The target was an anti-sigma factor antagonist from Nitrospirota.

Target sequence: MQITERRIGQSIILDLTGELSYANRTTFKAAVERSKRAGCRHLILNMQGVRFLDSSALGTLALLAQSFPAAQGMVSLLNPQSYVKEIITLANLHQILPVYNSEQDALAGSRLPAAG

Starting nanobody, numbered sequentially along the chain: DVQLVESGGGLVQAGGSLRLSCAASGFTFSNYFMYWGRQAPGKGREWVSGINKNGSLTAYASSVKGRFTISRDNAKNTLYLQMNNLKPEDTALYYCAKMDFSSLSYENDSWGQGTQVTVSS

Co-folded model of the target and the binder:
């Protein structure tokens, strides 16, 4: 798994490439912790390069979304493949993991507080 | 114990078709979302197709959409993948997996050993 970090204002975008899975969960969690220490208010996970996702990844994303208190920030997904969007809906995670289809829309969401 | 056994792979010419099967045991098959993945030599794993519990919702990677059809027979505990118009790029080890949507899973998905598909030009 390769992760590239980009900072844009109060947002950090993690560009993920390869697998988001049990096998590389520590690499992903480390990038998330770096983003939290950097004080990001909106963590955007760019999923365009993610070719494989397992059940462990879903659990990790759910915990991540719940670990960002609304007063300190939020987490969203950017450009997941269509099957990933369907999996998020089937797992009933779509309300705590907003999905955007453009970087501009994801960044605009960070400037507007999420609706409850 | 969960067991998933794939079959139906083989050597086929480009443009041809194969039907893969995945026989499941050791769990209540009808309670789980199921998916097919593949892995070519020296490459990472790729998600191919998935299907919900009752078969009413299916999903496909863009590289196979329109050519592959996933299905399941819950009475026979079997998952299928119909692969049409095969291309050399489809050459890979194909495996099925059970996906657990209960939140907070920290374990790997259960997989089969795979069945080889080789597409010659």
């Amino acid at each position: 798994m390769q992760i590239t970090e980009r900072r844009i204002g109060q947002s950090i975008i993690l560009d993920l490439t390869g697998e988001l899975s049990y096998a590389n969960r520590t690499t992903f969690k480390a990038a998330v912790e770096r983003s939290k220490r950097a004080g990001c208010r909106h963590l955007i996970l760019n999923m365009q390069g993610v070719r494989f996702l397992d059940s462990s990844a879903l659990g990790t994303l759910a915990l991540l979304a719940q670990s960002f208190p609304a007063a300190q920030g939020m987490v969203s997904l950017l450009n997941p493949q269509s099957y990933v969007k369907e999996i998020i809906t089937l797992a009933n995670l779509h309300q705590i993991l907003p999905v955007y289809n453009s970087e501009q829309d994801a960044l605009a969401g960070s400037r507007l507080p999420a609706a409850g | 114990d969960v067991q998933l056994v794939e079959s139906g792979g083989g050597l086929v010419q480009a443009g041809g078709s194969l039907r893969l099967s995945c026989a499941a045991s050791g769990f209540t098959f009808s309670n789980y979302f199921m998916y097919w993945g593949r892995q070519a030599p020296g490459k990472g794993r790729e998600w191919v197709s998935g299907i919900n519990k009752n078969g009413s919702l299916t999903a496909y990677a863009s590289s196979v959409k329109g050519r592959f059809t996933i299905s399941r027979d819950n009475a026979k505990n079997t998952l299928y993948l119909q692969m049409n118009n095969l291309k050399p790029e489809d050459t890979a080890l194909y495996y099925c997996a059970k996906m657990d949507f209960s939140s907070l899973s920290y374990e790997n998905d259960s997989w089969g050993q795979g069945t080889q598909v080789t597409v010659s030009s």

All structures and effects described here came from computational prediction, and none was measured.

The first mutant, Phe33Leu/Leu104Gln, scored below the starting nanobody. Phe33 in CDR1 had rested against the target's Leu90, while Leu104 in CDR3 had only grazed the target's Gly59 and Leu63. The mutant could not be placed reliably, and neither edit could be blamed alone.

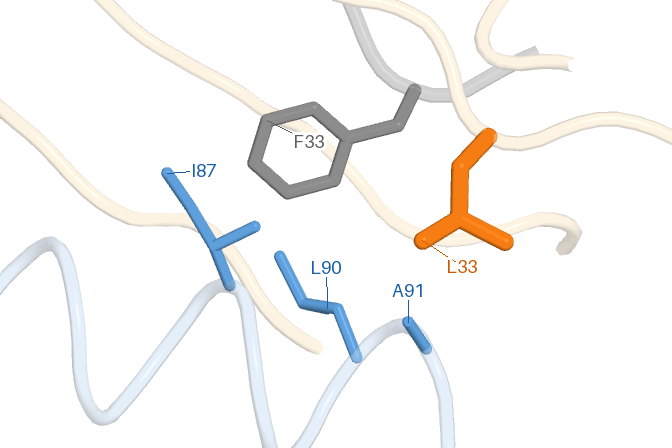
Phe33Leu is shown near target Ile87, Leu90 and Ala91, with the old side chain gray, the new one orange and target residues blue. These views use one predicted model apiece and draw its polar contacts as dashes; the text counts only contacts that most of the models share.

Phe33Tyr was predicted to stabilize the complex greatly and became the incumbent. The ring still lay against Leu90 on a target helix. Elsewhere, binder Asp109 gained packing against target Ser55, and binder Glu46 lost its packing against target Arg51. The added hydroxyl had no evident partner, so the contacts did not explain so large a gain.

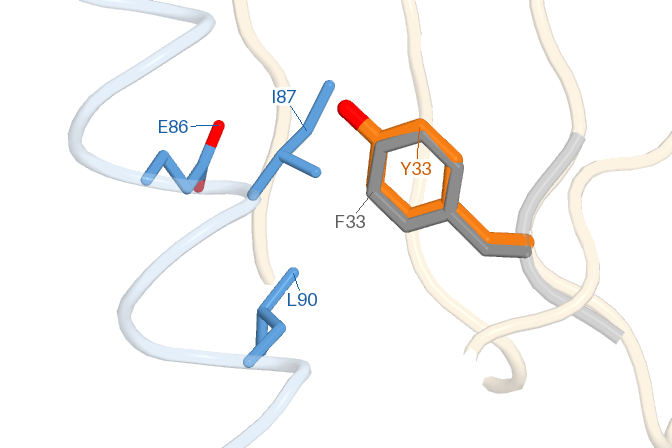
Phe33Tyr is shown beside target Glu86, Ile87 and Leu90.

With Tyr35Glu, predicted binding was weaker than the incumbent's. This CDR1 position still touched the target's Phe52, but the nanobody shifted. Its Tyr33 gained contacts with target Tyr83 and Glu86, including a hydrogen bond to the latter, while framework Arg45 lost its salt bridge, backbone hydrogen bond and packing with target Glu19. Those losses may have outweighed the gains.

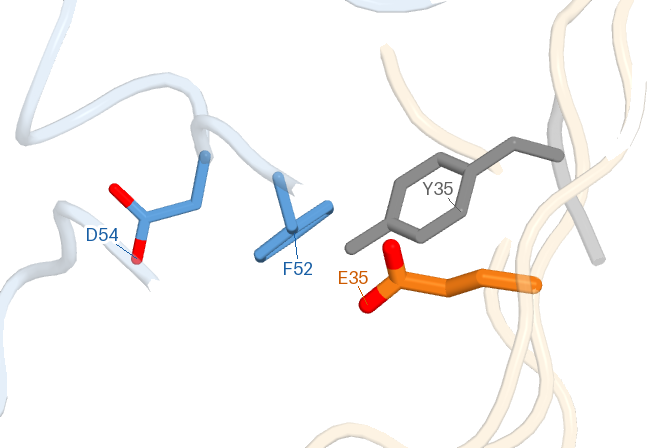
Tyr35Glu is shown near target Phe52 and Asp54.

Asp109Tyr was expected to hurt badly. In CDR3, Asp109 had hydrogen-bonded to both the backbone and the side chain of target Ser55, despite lying near the negatively charged target Asp54. Tyrosine removed that like-charge pairing but left no dependable binding geometry, suggesting that the short side chain's hydrogen bonds mattered more than the repulsion.

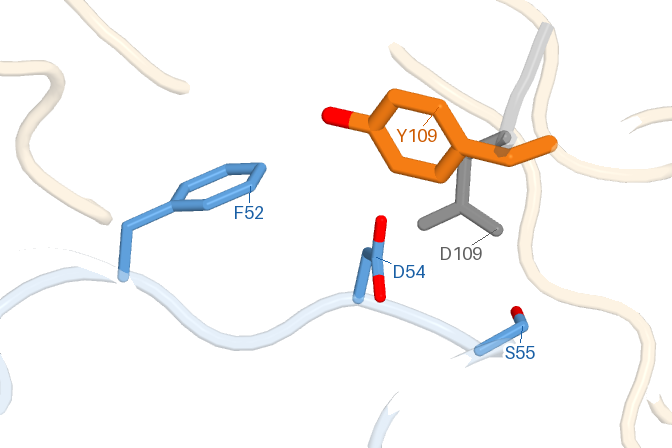
Asp109Tyr is overlaid on the incumbent's pose near target Phe52, Asp54 and Ser55.

Tyr35Phe scored far below the incumbent. Tyrosine had leaned on the target's Phe52, and although phenylalanine kept the ring, the nanobody's placement became uncertain. Since glutamate had also fallen short, this position may have needed both a ring and a polar tip, though no hydrogen bond to the target accounted for that.

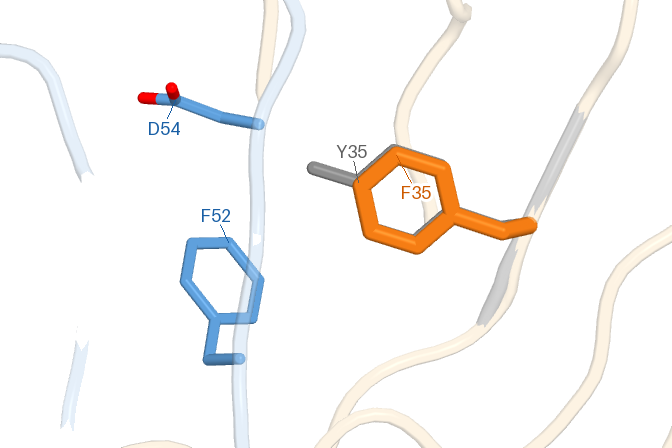
Tyr35Phe is superimposed on the incumbent's pose beside target Phe52 and Asp54.

With Asn108Trp, the modelled interface deteriorated sharply. Asn108 in CDR3 had sat against Tyr22 in a target loop, and no trustworthy arrangement emerged for its replacement. An aromatic neighbor does not guarantee room for stacking, and the bulky indole was perhaps too large here.

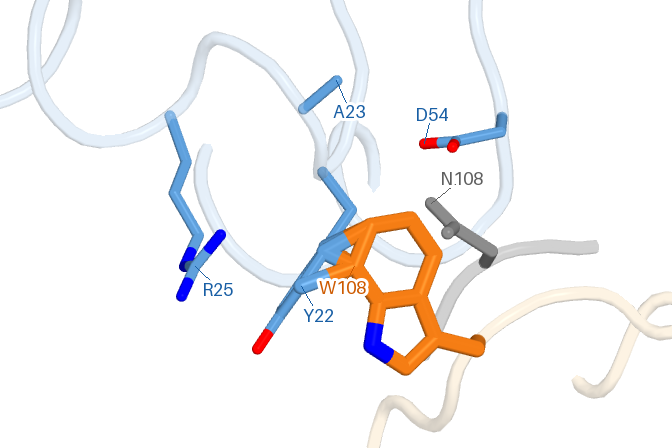
Asn108Trp is shown with target Tyr22, Ala23, Arg25 and Asp54.

Met99Leu/Tyr106Asn was predicted to destabilize the complex severely. Met99 in CDR3 had reached the target's Leu53, Asp54, Leu58 and Ile87, whereas leucine met only Ser55 and Leu58. In the same loop, Tyr106 had covered target Gly59 and Leu63 and made a backbone hydrogen bond to target Arg25, whereas asparagine merely brushed target Tyr22. Both edits thinned the interface, so either could have been responsible.

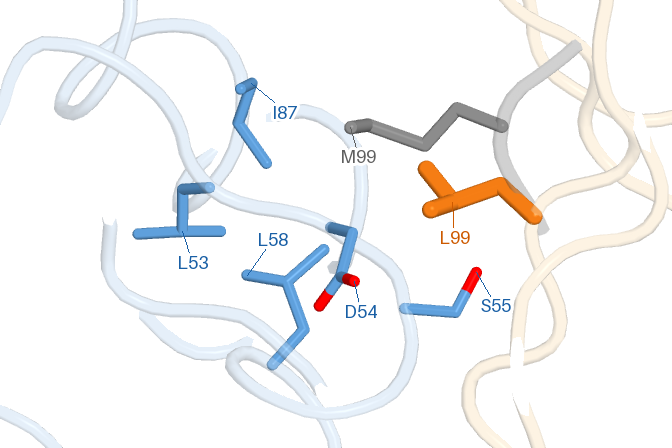
Met99Leu is shown among target Leu53, Asp54, Ser55, Leu58 and Ile87.

Phe101Asn made predicted binding much weaker. This CDR3 phenylalanine had occupied a hydrophobic patch formed by the target's helical residues Leu58, Ile87, Leu90 and Ala91. With asparagine, the complex could not be modelled with confidence. Burying an amide costs it hydrogen bonds to water, and this patch probably offered nothing in exchange.

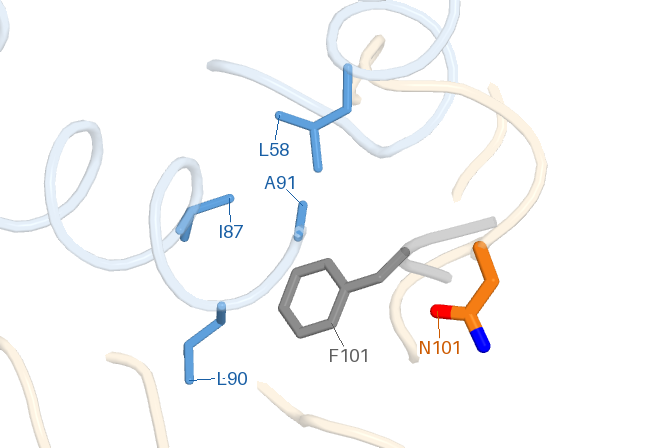
Phe101Asn is overlaid on the incumbent's pose near target Leu58, Ile87, Leu90 and Ala91.

Tyr35Thr/Ser105Thr scored far below the incumbent, which still carried only Phe33Tyr. Tyr35 had contacted target Phe52, while Ser105 in CDR3 had skimmed target Ser55, Ser56 and Gly59. The new contacts were too uncertain to read. Losing the tyrosine was a plausible cause, given the earlier results there, but the extra methyl at position 105 could also have contributed.

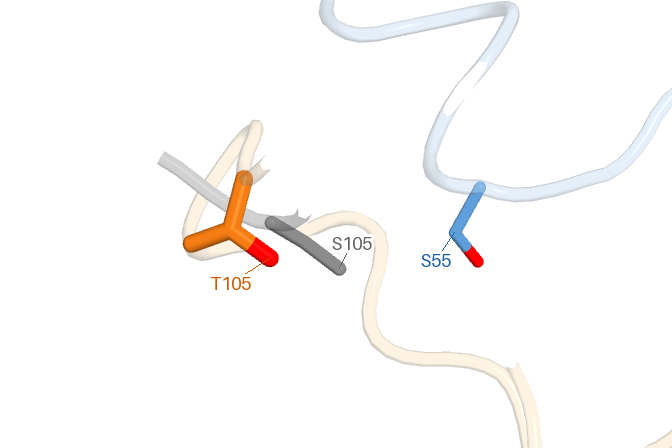
Ser105Thr is shown next to target Ser55.

Phe101Leu improved the modelled interface and joined Phe33Tyr in the incumbent. Leucine kept the contacts with target Leu90 and Ala91 but gave up those with Leu58 and Ile87. Unlike asparagine, it preserved the position's hydrophobic character. It may have fitted more easily than the ring, although the reduced contacts did not themselves explain the gain.

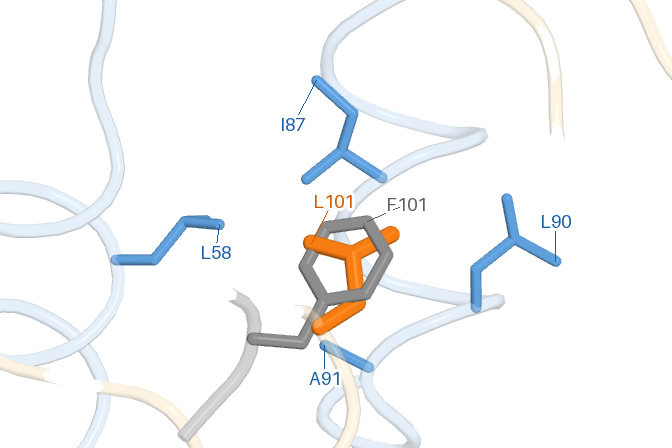
Phe101Leu is shown with target Leu58, Ile87, Leu90 and Ala91.

Leu101Ser was expected to hurt greatly. Where leucine had nestled against target Leu90 and Ala91, serine left the nanobody without a well-defined placement. As with asparagine, the likely problem was a polar side chain facing a nonpolar surface.

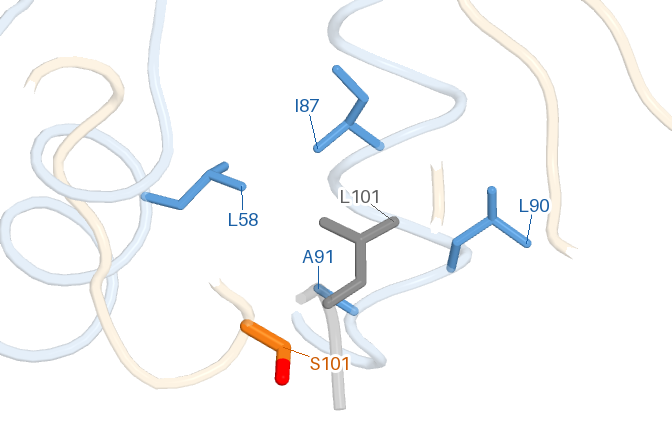
Leu101Ser is superimposed on the incumbent's pose near target Leu58, Ile87, Leu90 and Ala91.

For Tyr33Trp/Tyr106Phe, predicted binding was far weaker. In the incumbent, Tyr33 lay against target Ile87 and Leu90, and Tyr106 against target Gly59 and Leu63. Both replacements were aromatic, yet no convincing complex resulted. This pair could not separate the effect of a larger ring at position 33 from that of a missing hydroxyl at 106.

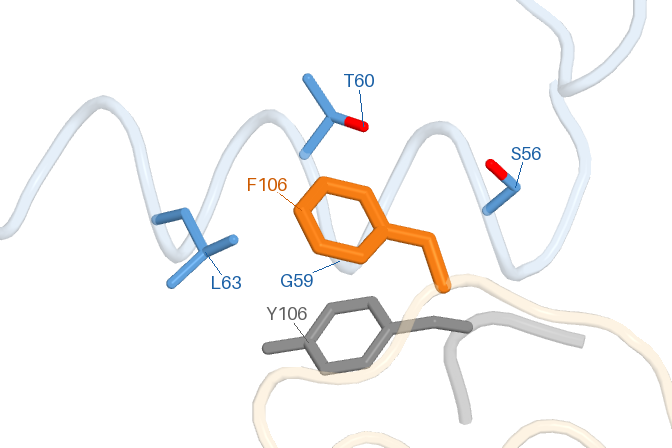
Tyr106Phe is shown near target Ser56, Gly59, Thr60 and Leu63.

Asp109Thr was predicted to destabilize the complex strongly. Aspartate had held target Ser55 through packing and hydrogen bonds, while the threonine mutant's orientation was unresolved. Threonine can form hydrogen bonds, but like tyrosine it probably could not reproduce the carboxylate's hold on both backbone and side chain.

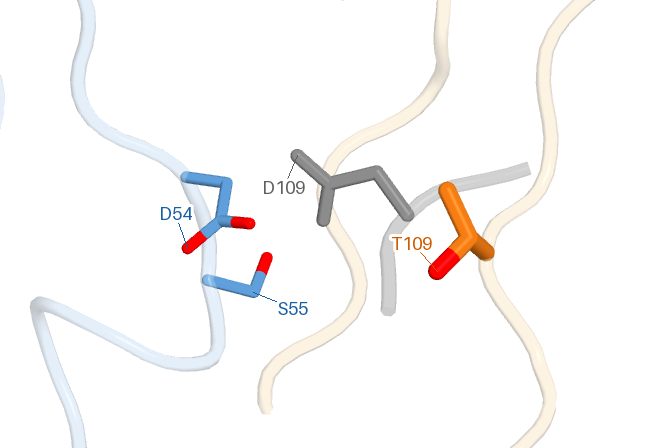
Asp109Thr is overlaid on the incumbent's pose beside target Asp54 and Ser55.

Tyr33Trp alone scored far below the incumbent. Tyrosine's contacts with target Ile87 and Leu90 gave way to an unreliable model, perhaps because the indole was too broad for the site. This edit was thus sufficient for a large loss, which left the effect of Tyr106Phe unknown.

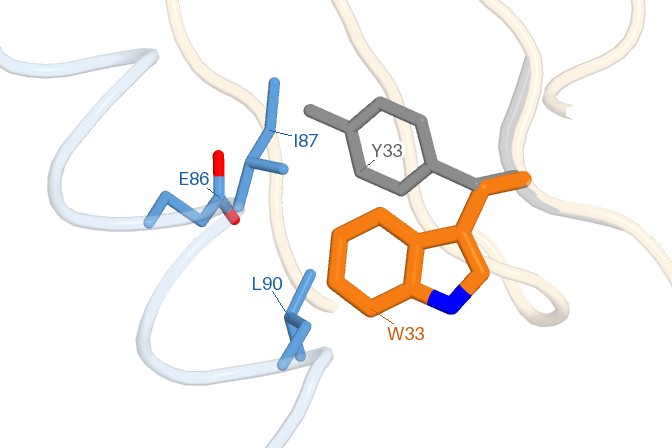
Tyr33Trp is superimposed on the incumbent's pose near target Glu86, Ile87 and Leu90.

Thr58Lys left predicted binding essentially unchanged and was not kept. At this CDR2 position, threonine and lysine both made only glancing contact with target Glu86. No salt bridge appeared, possibly because the flexible lysine stayed mostly in water at the interface's rim.

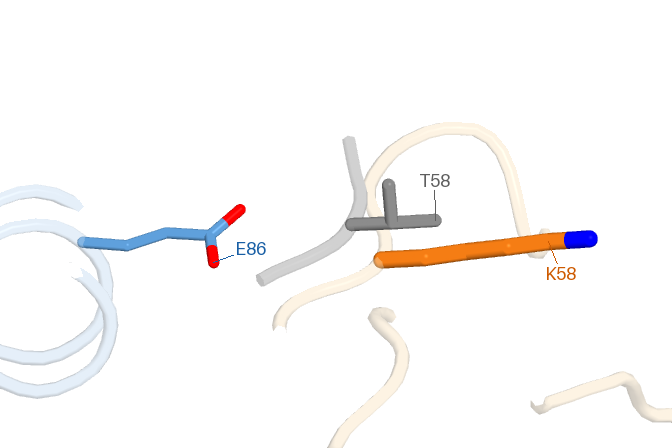
Thr58Lys is shown beside target Glu86.

Leu57Ile/Met99Phe scored above the incumbent and replaced it. In CDR2, Leu57 had grazed target Glu86 and Leu90, and isoleucine grazed only Leu90. Phe99 retained methionine's contacts with target Asp54, Ser55, Leu58 and Ile87 and added Leu53, although binder Tyr106 lost its packing against target Gly59. The ring may have filled the space more fully, but neither edit was tested alone.

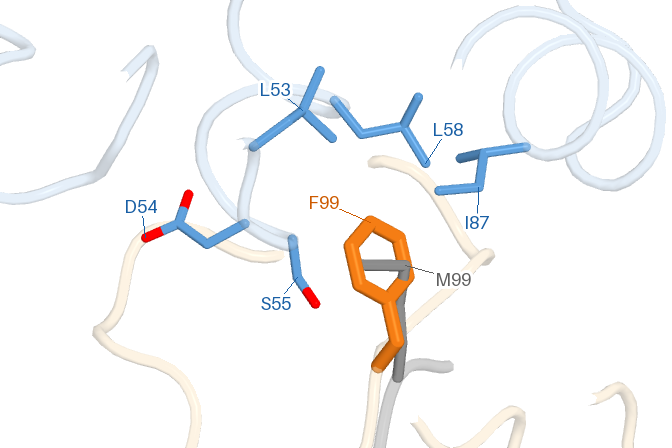
Met99Phe is shown among target Leu53, Asp54, Ser55, Leu58 and Ile87.

The best design overall carried Phe33Tyr/Leu57Ile/Met99Phe/Phe101Leu. It scored far above the starting nanobody, and its interface was modelled with confidence.

Final sequence: DVQLVESGGGLVQAGGSLRLSCAASGFTFSNYYMYWGRQAPGKGREWVSGINKNGSITAYASSVKGRFTISRDNAKNTLYLQMNNLKPEDTALYYCAKFDLSSLSYENDSWGQGTQVTVSS

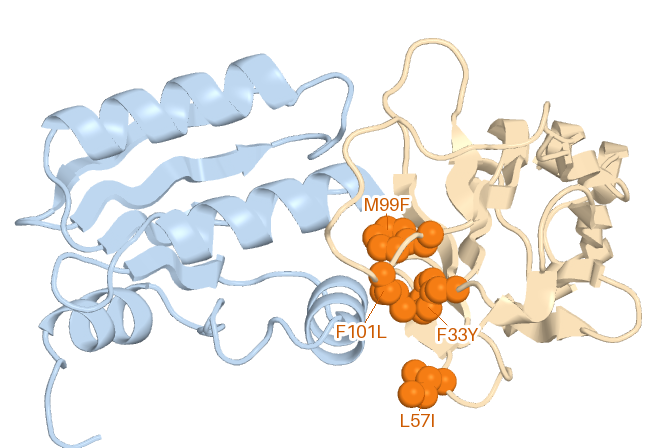
The final complex is shown with the target pale blue, the nanobody pale orange and the side chains that differ from the start as orange spheres.

Against this target, the predictions favored hydrophobic side chains of the right size facing the helical surface around Leu58, Ile87 and Leu90. On the binder, that meant tyrosine at 33, leucine at 101 and phenylalanine at 99, the last supported only together with isoleucine at 57. They also favored keeping Tyr35 against target Phe52, Asn108 against target Tyr22, and Asp109 hydrogen-bonded to target Ser55 despite the nearby negative charge.

The framework also carried part of the modelled interface, though it was never varied. Arg45 and Glu46 formed salt bridges with target Glu19 and Arg51, respectively, and Trp47 lay against target Phe52, Tyr83 and Ile87. The changes to avoid, by these predictions, were tryptophan at binder positions 33 or 108, small polar residues at 101, and trading away Tyr35 or Asp109, even for a side chain of similar size.